Scientist: The target is the bacterial protein-export protein SecB: MSEAQQPQASFQIEKIYVKDISLEIPNAPQAFMQQAQPQVEVQINTASSQFADVYFEVTVSATVTARAEERTLFLAEAVQAGIFSVRNVPTEELDPLLGVACPTILYPYLRETISDLIARGGFPPVLLSAISFEALYMQRLQQRQQQQQQQQQQQQQQGGEGPRIEVAR

The starting nanobody, numbered sequentially, is: QVQLQESGGGLVQPGGSLRLSCAASGDVSNILLVGWYRQSPGKQRELVATIFAGGGTRHVYSVKGRFTISRENAKNAWYLQMNSLKPEDTGVYYCHAIMLGTPGSWGQGTQVTVSS

Backbone model:
């Protein structure tokens, strides 16, 4: 039996790109006459997918909606993407790399894209707040554990323990 | 490439405490996460705890509440504080770093033995 050396883990950025952007100003030109302070809502989402042996696409998306007095001023959306190569990473560390490290790398690009997009629409730029993707990741882990506990309780109520069911991503 | 060296292992009685250290030499600027792993006799190496570059941590259930991973940026060092040690915690403990753009690194390991 030959002793195998531990292969070295590698993690690299292969490409960073804007996958999708949109800007809508449905009430132009009247939206530019609005004097009330706008209310801005921001939604951030992340996703990842493996599209080849060691290659993953990770996305961070933002949806920014600005309203004043029940009128939409603009809707801006952007999907920031990156391709990452990941080799010889312990299984337990792949999910946090894709869920924390990759979005953290991509987020400054998304912030610039959203700010630039809104400014091109003739509005003051929106500066997206700092985000802890570590905190978001841990929150998702807790939600996944709670869903597993609820499924186990439902199986026990229906006549006994069933096998553990993997939680959706 | 980063070189990692664990220290702080030893013989301790059940219920005792140890603090493991993982010291890095070389350029640590691109570390994305550090994990502590352990390998008990006859078993595979298993994750114990992870710390992200931003400071967030996670621990496996078997050590939650007893072990704490941490980092000291000024010294380029990571720690595993192990309290309420049990015989089943016996093993070789390794630190592992994943880095952006350069190969990841394992330390050589430090032995922890929990017995009376």
């Amino acid at each position: 039996m030959s002793e195998a050396q531990q292969p070295q883990a590698s993690f690299q950025i292969e490409k960073i790109y804007v996958k999708d952007i949109s800007l809508e100003i449905p009430n132009a030109p009247q939206a530019f006459m609005q004097q009330a302070q706008p209310q801005v809502e921001v939604q951030i989402n992340t996703a990842s997918s493996q599209f080849a042996d060691v290659y993953f696409e990770v996305t961070v998306s933002a949806t920014v909606t600005a309203r004043a007095e029940e009128r939409t001023l603009f809707l801006a959306e952007a999907v920031q993407a990156g391709i990452f190569s990941v080799r010889n990473v312990p299984t337990e560390e792949l999910d946090p790399l894709l869920g924390v490290a990759c979005p953290t790398i991509l987020y400054p690009y998304l912030r610039e894209t959203i700010s630039d997009l809104i400014a091109r629409g003739g509005f003051p730029p929106v500066l997206l707040s700092a985000i802890s993707f570590e905190a978001l990741y841990m929150q998702r882990l807790q939600q996944r554990q709670q869903q597993q506990q609820q499924q186990q309780q439902q199986q026990q109520q229906q006549g006994g323990e069933g096998p553990r069911i993997e939680v959706a991503r | 490439q980063v070189q990692l060296q664990e220290s702080g292992g030893g013989l301790v009685q059940p219920g005792g405490s140890l603090r493991l250290s993982c010291a890095a030499s070389g350029d640590v600027s691109n570390i994305l996460l550090v994990g502590w792993y352990r390998q008990s006799p006859g078993k595979q190496r298993e994750l114990v705890a992870t710390i992200f570059a931003g400071g967030g941590t996670r621990h496996v259930y078997s050590v939650k509440g007893r072990f704490t991973i941490s980092r000291e940026n000024a010294k380029n060092a990571w720690y595993l504080q192990m309290n309420s040690l049990k015989p089943e915690d016996t093993g070789v403990y390794y630190c592992h770093a994943i880095m952006l753009g350069t190969p990841g690194s394992w330390g050589q390991g430090t032995q922890v033995t929990v017995s009376s």

Colleague: Every structure and outcome here comes from computation, not measurement.

Scientist: What's the predicted effect of G104E, in CDR3, on binding?

Colleague: Strongly negative against the starting design, our reference. Gly104 makes a backbone hydrogen bond with target loop residue Ala9. Glutamate keeps it and adds contact with target Gln8, but binder Phe52 loses target Val100. Glycine's flexibility may matter more than the added contact.

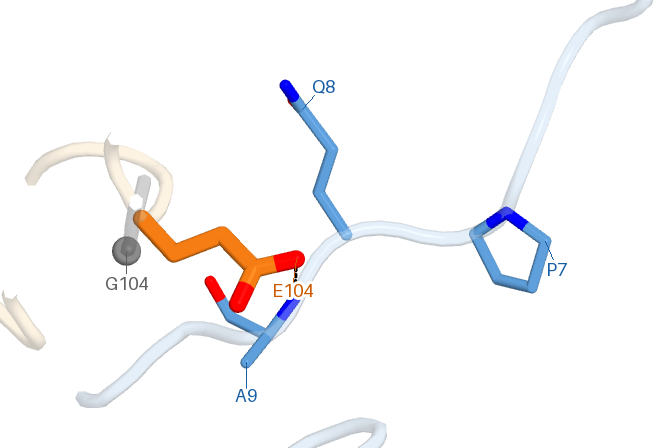
G104E beside target Gln8 and Ala9, with the old side chain gray, the new one orange and target residues blue. Each close-up shows one of several predicted models, with close polar atoms joined by dashes; some don't hold up in repeat predictions, and the text doesn't count them.

Scientist: Classify the modelled effect of F52Y with G54V, in CDR2, on affinity.

Colleague: Highly detrimental, with no reliable placement on SecB. Phe52 lies against the target's helical Pro96, Val100, Glu134 and Tyr137, while Gly54's backbone bonds to Glu134. Either the added hydroxyl or the branched valine could disturb that fit.

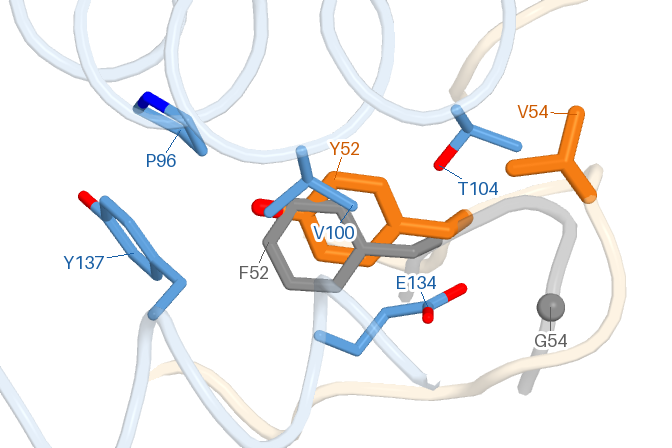
F52Y and G54V near target Pro96, Val100, Glu134 and Tyr137.

Scientist: For F52S, I98F and L100F together, which way does predicted binding move?

Colleague: Sharply downward, and the pose becomes uncertain. In CDR3, Ile98 meets target Val89, Glu93 and Leu97, and Leu100 meets target Phe11, Ile13 and Ile105. Rings might crowd these sites, while serine removes CDR2's aromatic surface.

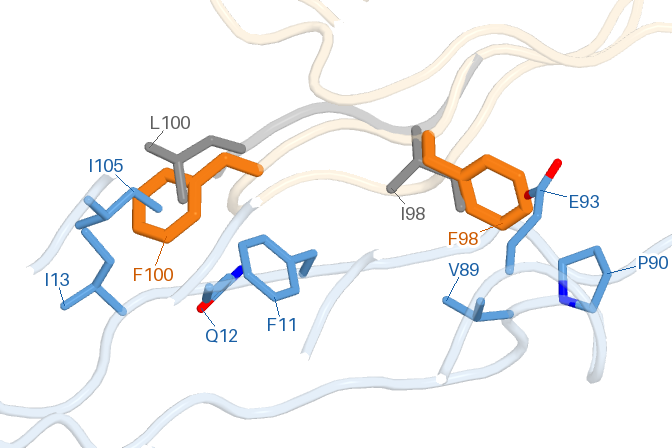
I98F and L100F laid onto the reference pose, near target Phe11, Ile13, Val89 and Glu93.

Scientist: What's the expected effect of G104F?

Colleague: Very negative. Phenylalanine touches target Ala9, Ser10 and Val89, but the backbone bond to Ala9 disappears, and binder Leu32 and Leu33 lose target Leu97. With both a charged and an aromatic replacement faring badly, this position seems to prefer glycine.

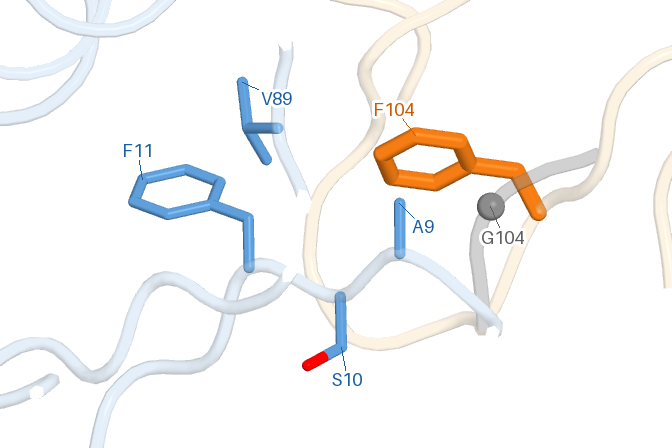
G104F beside target Ala9, Ser10 and Val89.

Scientist: How would you classify P103G for predicted affinity?

Colleague: Detrimental. Pro103 in CDR3 rests against target Gln8, whereas glycine only grazes target Ala9, Ser10 and Phe11. Proline probably supplies both contact and useful stiffness.

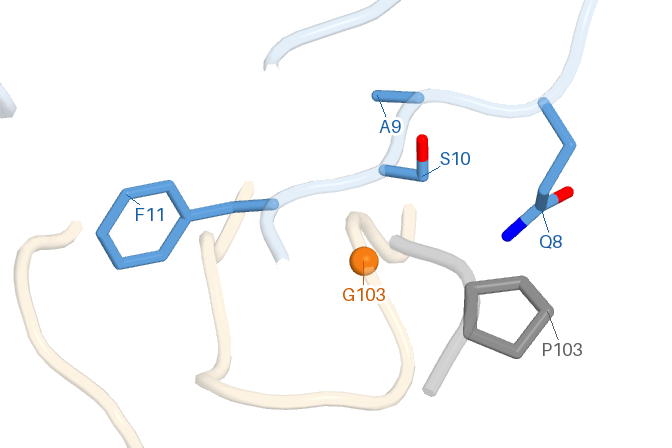
P103G near target Gln8, Ala9, Ser10 and Phe11.

Scientist: Where does modelled binding go with G35Q, G55A and G101S?

Colleague: Far down, without a dependable pose. Gly35 in CDR1 skims target Glu93, Gly55 in CDR2 skims target Glu134, and Gly101 in CDR3 pairs its backbone with the target's strand at Phe11. Any of these glycines might permit a close approach or bend that side chains hinder.

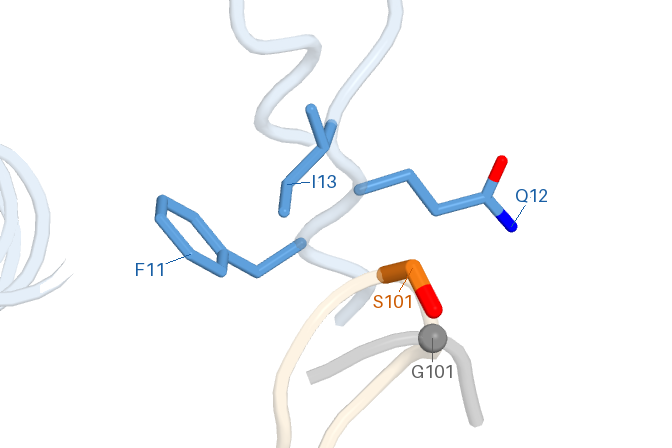
G101S laid onto the reference pose, beside target Phe11, Gln12 and Ile13.

Scientist: What's the predicted effect of G35L, G54N and G104H?

Colleague: Strongly negative, and no convincing complex emerges. This mutant adds bulk near target Glu93 and replaces the glycines bonded to target Glu134 and Ala9. That fits the earlier results at 104, though the changes can't be separated.

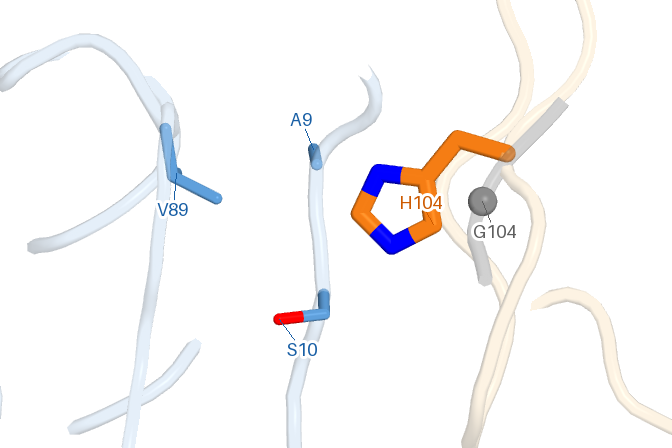
G104H near target Ala9, Ser10 and Val89.

Scientist: Classify F52G, L100R and P103V for expected affinity.

Colleague: Severely detrimental, with the binder's position unresolved. The mutant removes the ring against the target's helices, puts a charge where leucine meets the target's hydrophobic Phe11, Ile13 and Ile105, and replaces the proline beside target Gln8. Each could contribute.

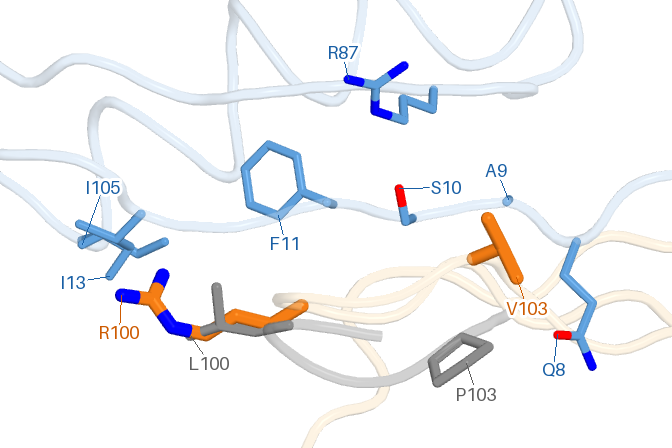
P103V and L100R laid onto the reference pose, near target Gln8, Phe11, Ile13 and Ile105.

Scientist: Which direction does predicted binding take with L32I, L33T and G55A?

Colleague: Steeply downward. In CDR1, Leu32 contacts target Phe11, Leu97 and Ala101, but isoleucine keeps only Phe11. Leu33 contacts target Glu93 and Leu97, but threonine just brushes Glu93. Ala55 finds no stable partner, the binder shifts, and CDR2's backbone bonds to target Glu134 vanish. Reduced hydrophobic coverage may be part of the cost.

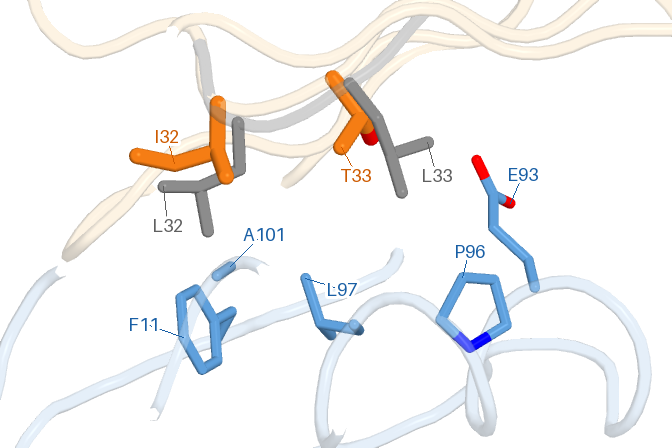
L32I and L33T near target Phe11, Glu93, Leu97 and Ala101.

Scientist: What's the computed effect of I98L on binding?

Colleague: Negative. Leucine touches the same target residues, Val89, Glu93 and Leu97, yet binder Leu32 and Leu33 lose Leu97, and binder Arg58 loses target Met138. The different branching may unsettle neighboring packing.

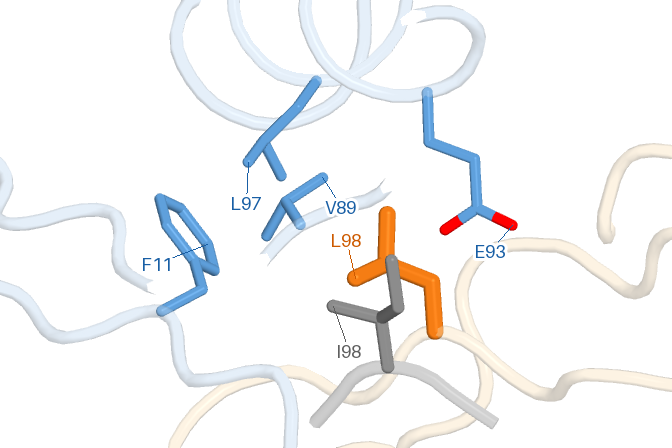
I98L beside target Val89, Glu93 and Leu97.

Scientist: How does L32F classify for predicted affinity?

Colleague: Enhancing, so it becomes the reference. Phe32 gives up target Phe11, keeps Leu97 and Ala101, and reaches Pro96 and Val100. The broader ring seems to suit this nonpolar helix face. Meanwhile, binder Phe52 trades target Val100 for Met138.

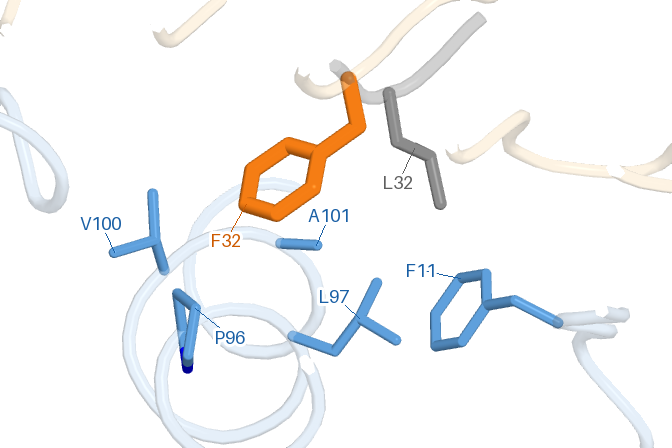
L32F among target Phe11, Pro96, Leu97, Val100 and Ala101.

Scientist: Which way does modelled binding move with F32L and T102I?

Colleague: Downward. Leu32 regains target Phe11 but surrenders Pro96 and Val100, while CDR3 position 102 hardly reaches target Ala9 either way. The pose moves, and binder His96 and Lys64 lose hydrogen bonds to target Glu93 and Gln145. This is consistent with a preference for Phe32, although T102I may contribute.

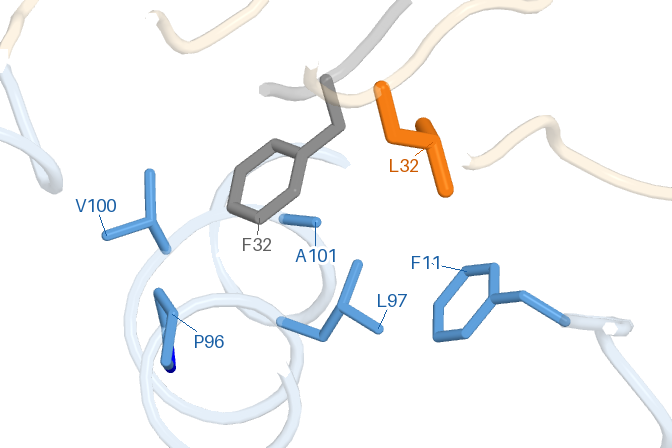
F32L near target Phe11, Pro96, Leu97 and Val100.

Scientist: What's the expected effect of F52N, G55L and R58S, all in CDR2?

Colleague: Very negative, with no trustworthy docking. In the reference, Gly55's backbone bonds to target Glu134, while Arg58 bonds to target Glu92's backbone and touches Leu141. Small polar residues at 52 and 58 probably cover the helices poorly, and leucine may distort the turn.

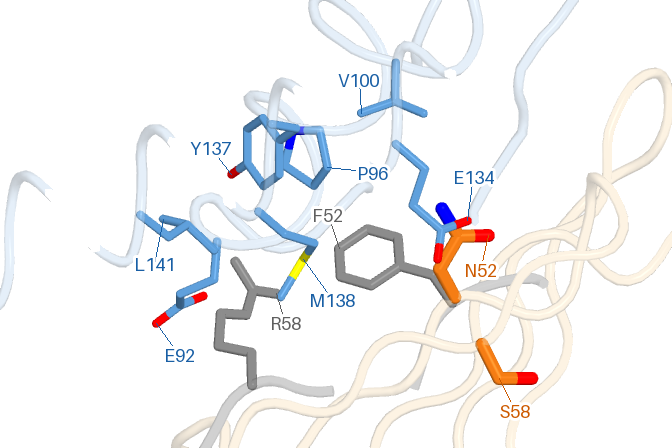
F52N and R58S laid onto the reference pose, near target Glu92, Glu134, Tyr137 and Leu141.

Scientist: Classify R58N with L100W for predicted affinity.

Colleague: Highly detrimental, and the pose is again uncertain. Asparagine may be too short to replace arginine's contacts, and tryptophan too large for leucine's place against target Phe11.

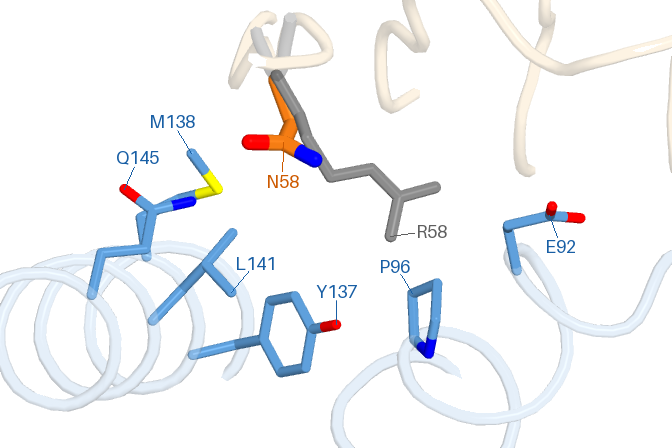
R58N near target Glu92, Met138 and Leu141.

Scientist: For F52L, R58Y and I98L, where does computed binding go?

Colleague: Upward, making this the reference. Leu52 retains only target Glu134. Tyr58 lacks arginine's bond to target Glu92 but lies against Leu141 and Gln145, where a ring plausibly fits well. Leu98 keeps isoleucine's partners, and binder Leu100 gains target Ala101. Since I98L alone hurt earlier, its effect may depend on context, or the other changes may outweigh it.

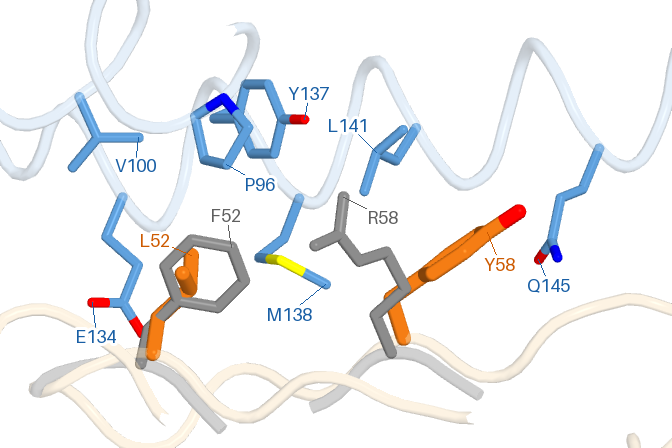
F52L and R58Y near target Glu134, Tyr137, Leu141 and Gln145.

Scientist: What's the predicted effect of T57A in CDR2 with M99F in CDR3?

Colleague: Positive, and both are carried forward. Position 57 only brushes target Met138, and position 99 target Phe11, before and after, so their own contacts don't explain it. Binder Tyr58 exchanges target Gln145 for Tyr137 and Met138, suggesting an indirect benefit.

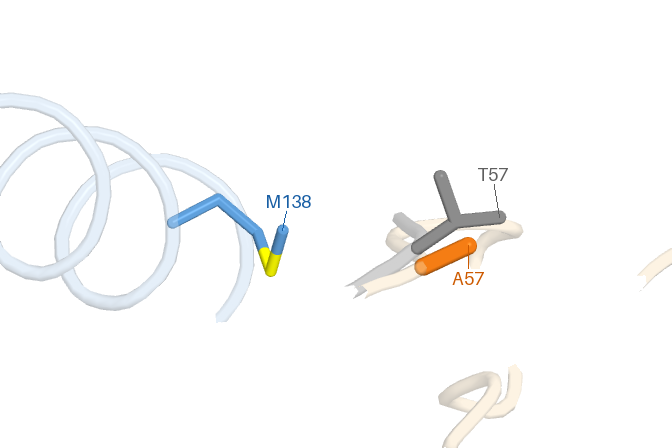
T57A beside target Met138.

Scientist: Which design comes out best overall?

Colleague: That mutant, carrying L32F, F52L, T57A, R58Y, I98L and M99F. It has a confidently modelled interface and is predicted to bind far better than the start: QVQLQESGGGLVQPGGSLRLSCAASGDVSNIFLVGWYRQSPGKQRELVATILAGGGAYHVYSVKGRFTISRENAKNAWYLQMNSLKPEDTGVYYCHALFLGTPGSWGQGTQVTVSS

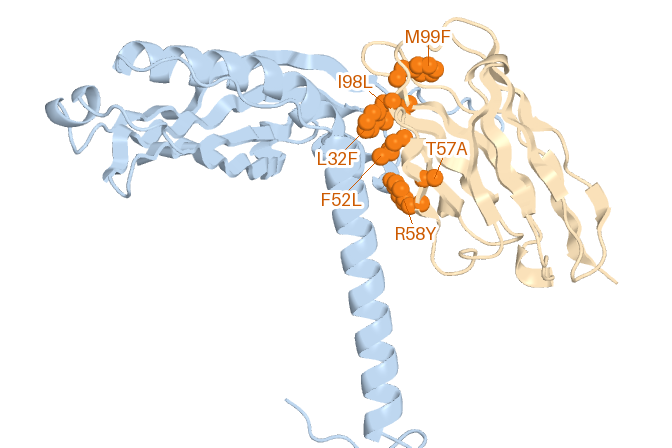
The final complex, with the target pale blue, the binder pale orange and side chains differing from the start as orange spheres.

Scientist: What does SecB want from a binder?

Colleague: The predictions favor hydrophobic coverage of its helices: phenylalanine at binder position 32 against target Pro96, Leu97, Val100 and Ala101, and, in the best combination, tyrosine at 58 against target Tyr137, Met138 and Leu141, with leucine at 52. Aliphatic side chains at 98 and 100 suit target Val89, Leu97 and Phe11.

They also favor keeping the polar anchors. Binder Tyr37 and His96 bond to target Glu93, the backbones of glycines 54 to 56 to target Glu134, and Gly104 to target Ala9, with Pro103 alongside.

Avoid bulky replacements for Gly104 and loss of Pro103. Replacing the other interface glycines, putting small or polar residues at 52 or 58, and putting rings or charge at 100 also look unfavorable, though that evidence comes only from combined changes.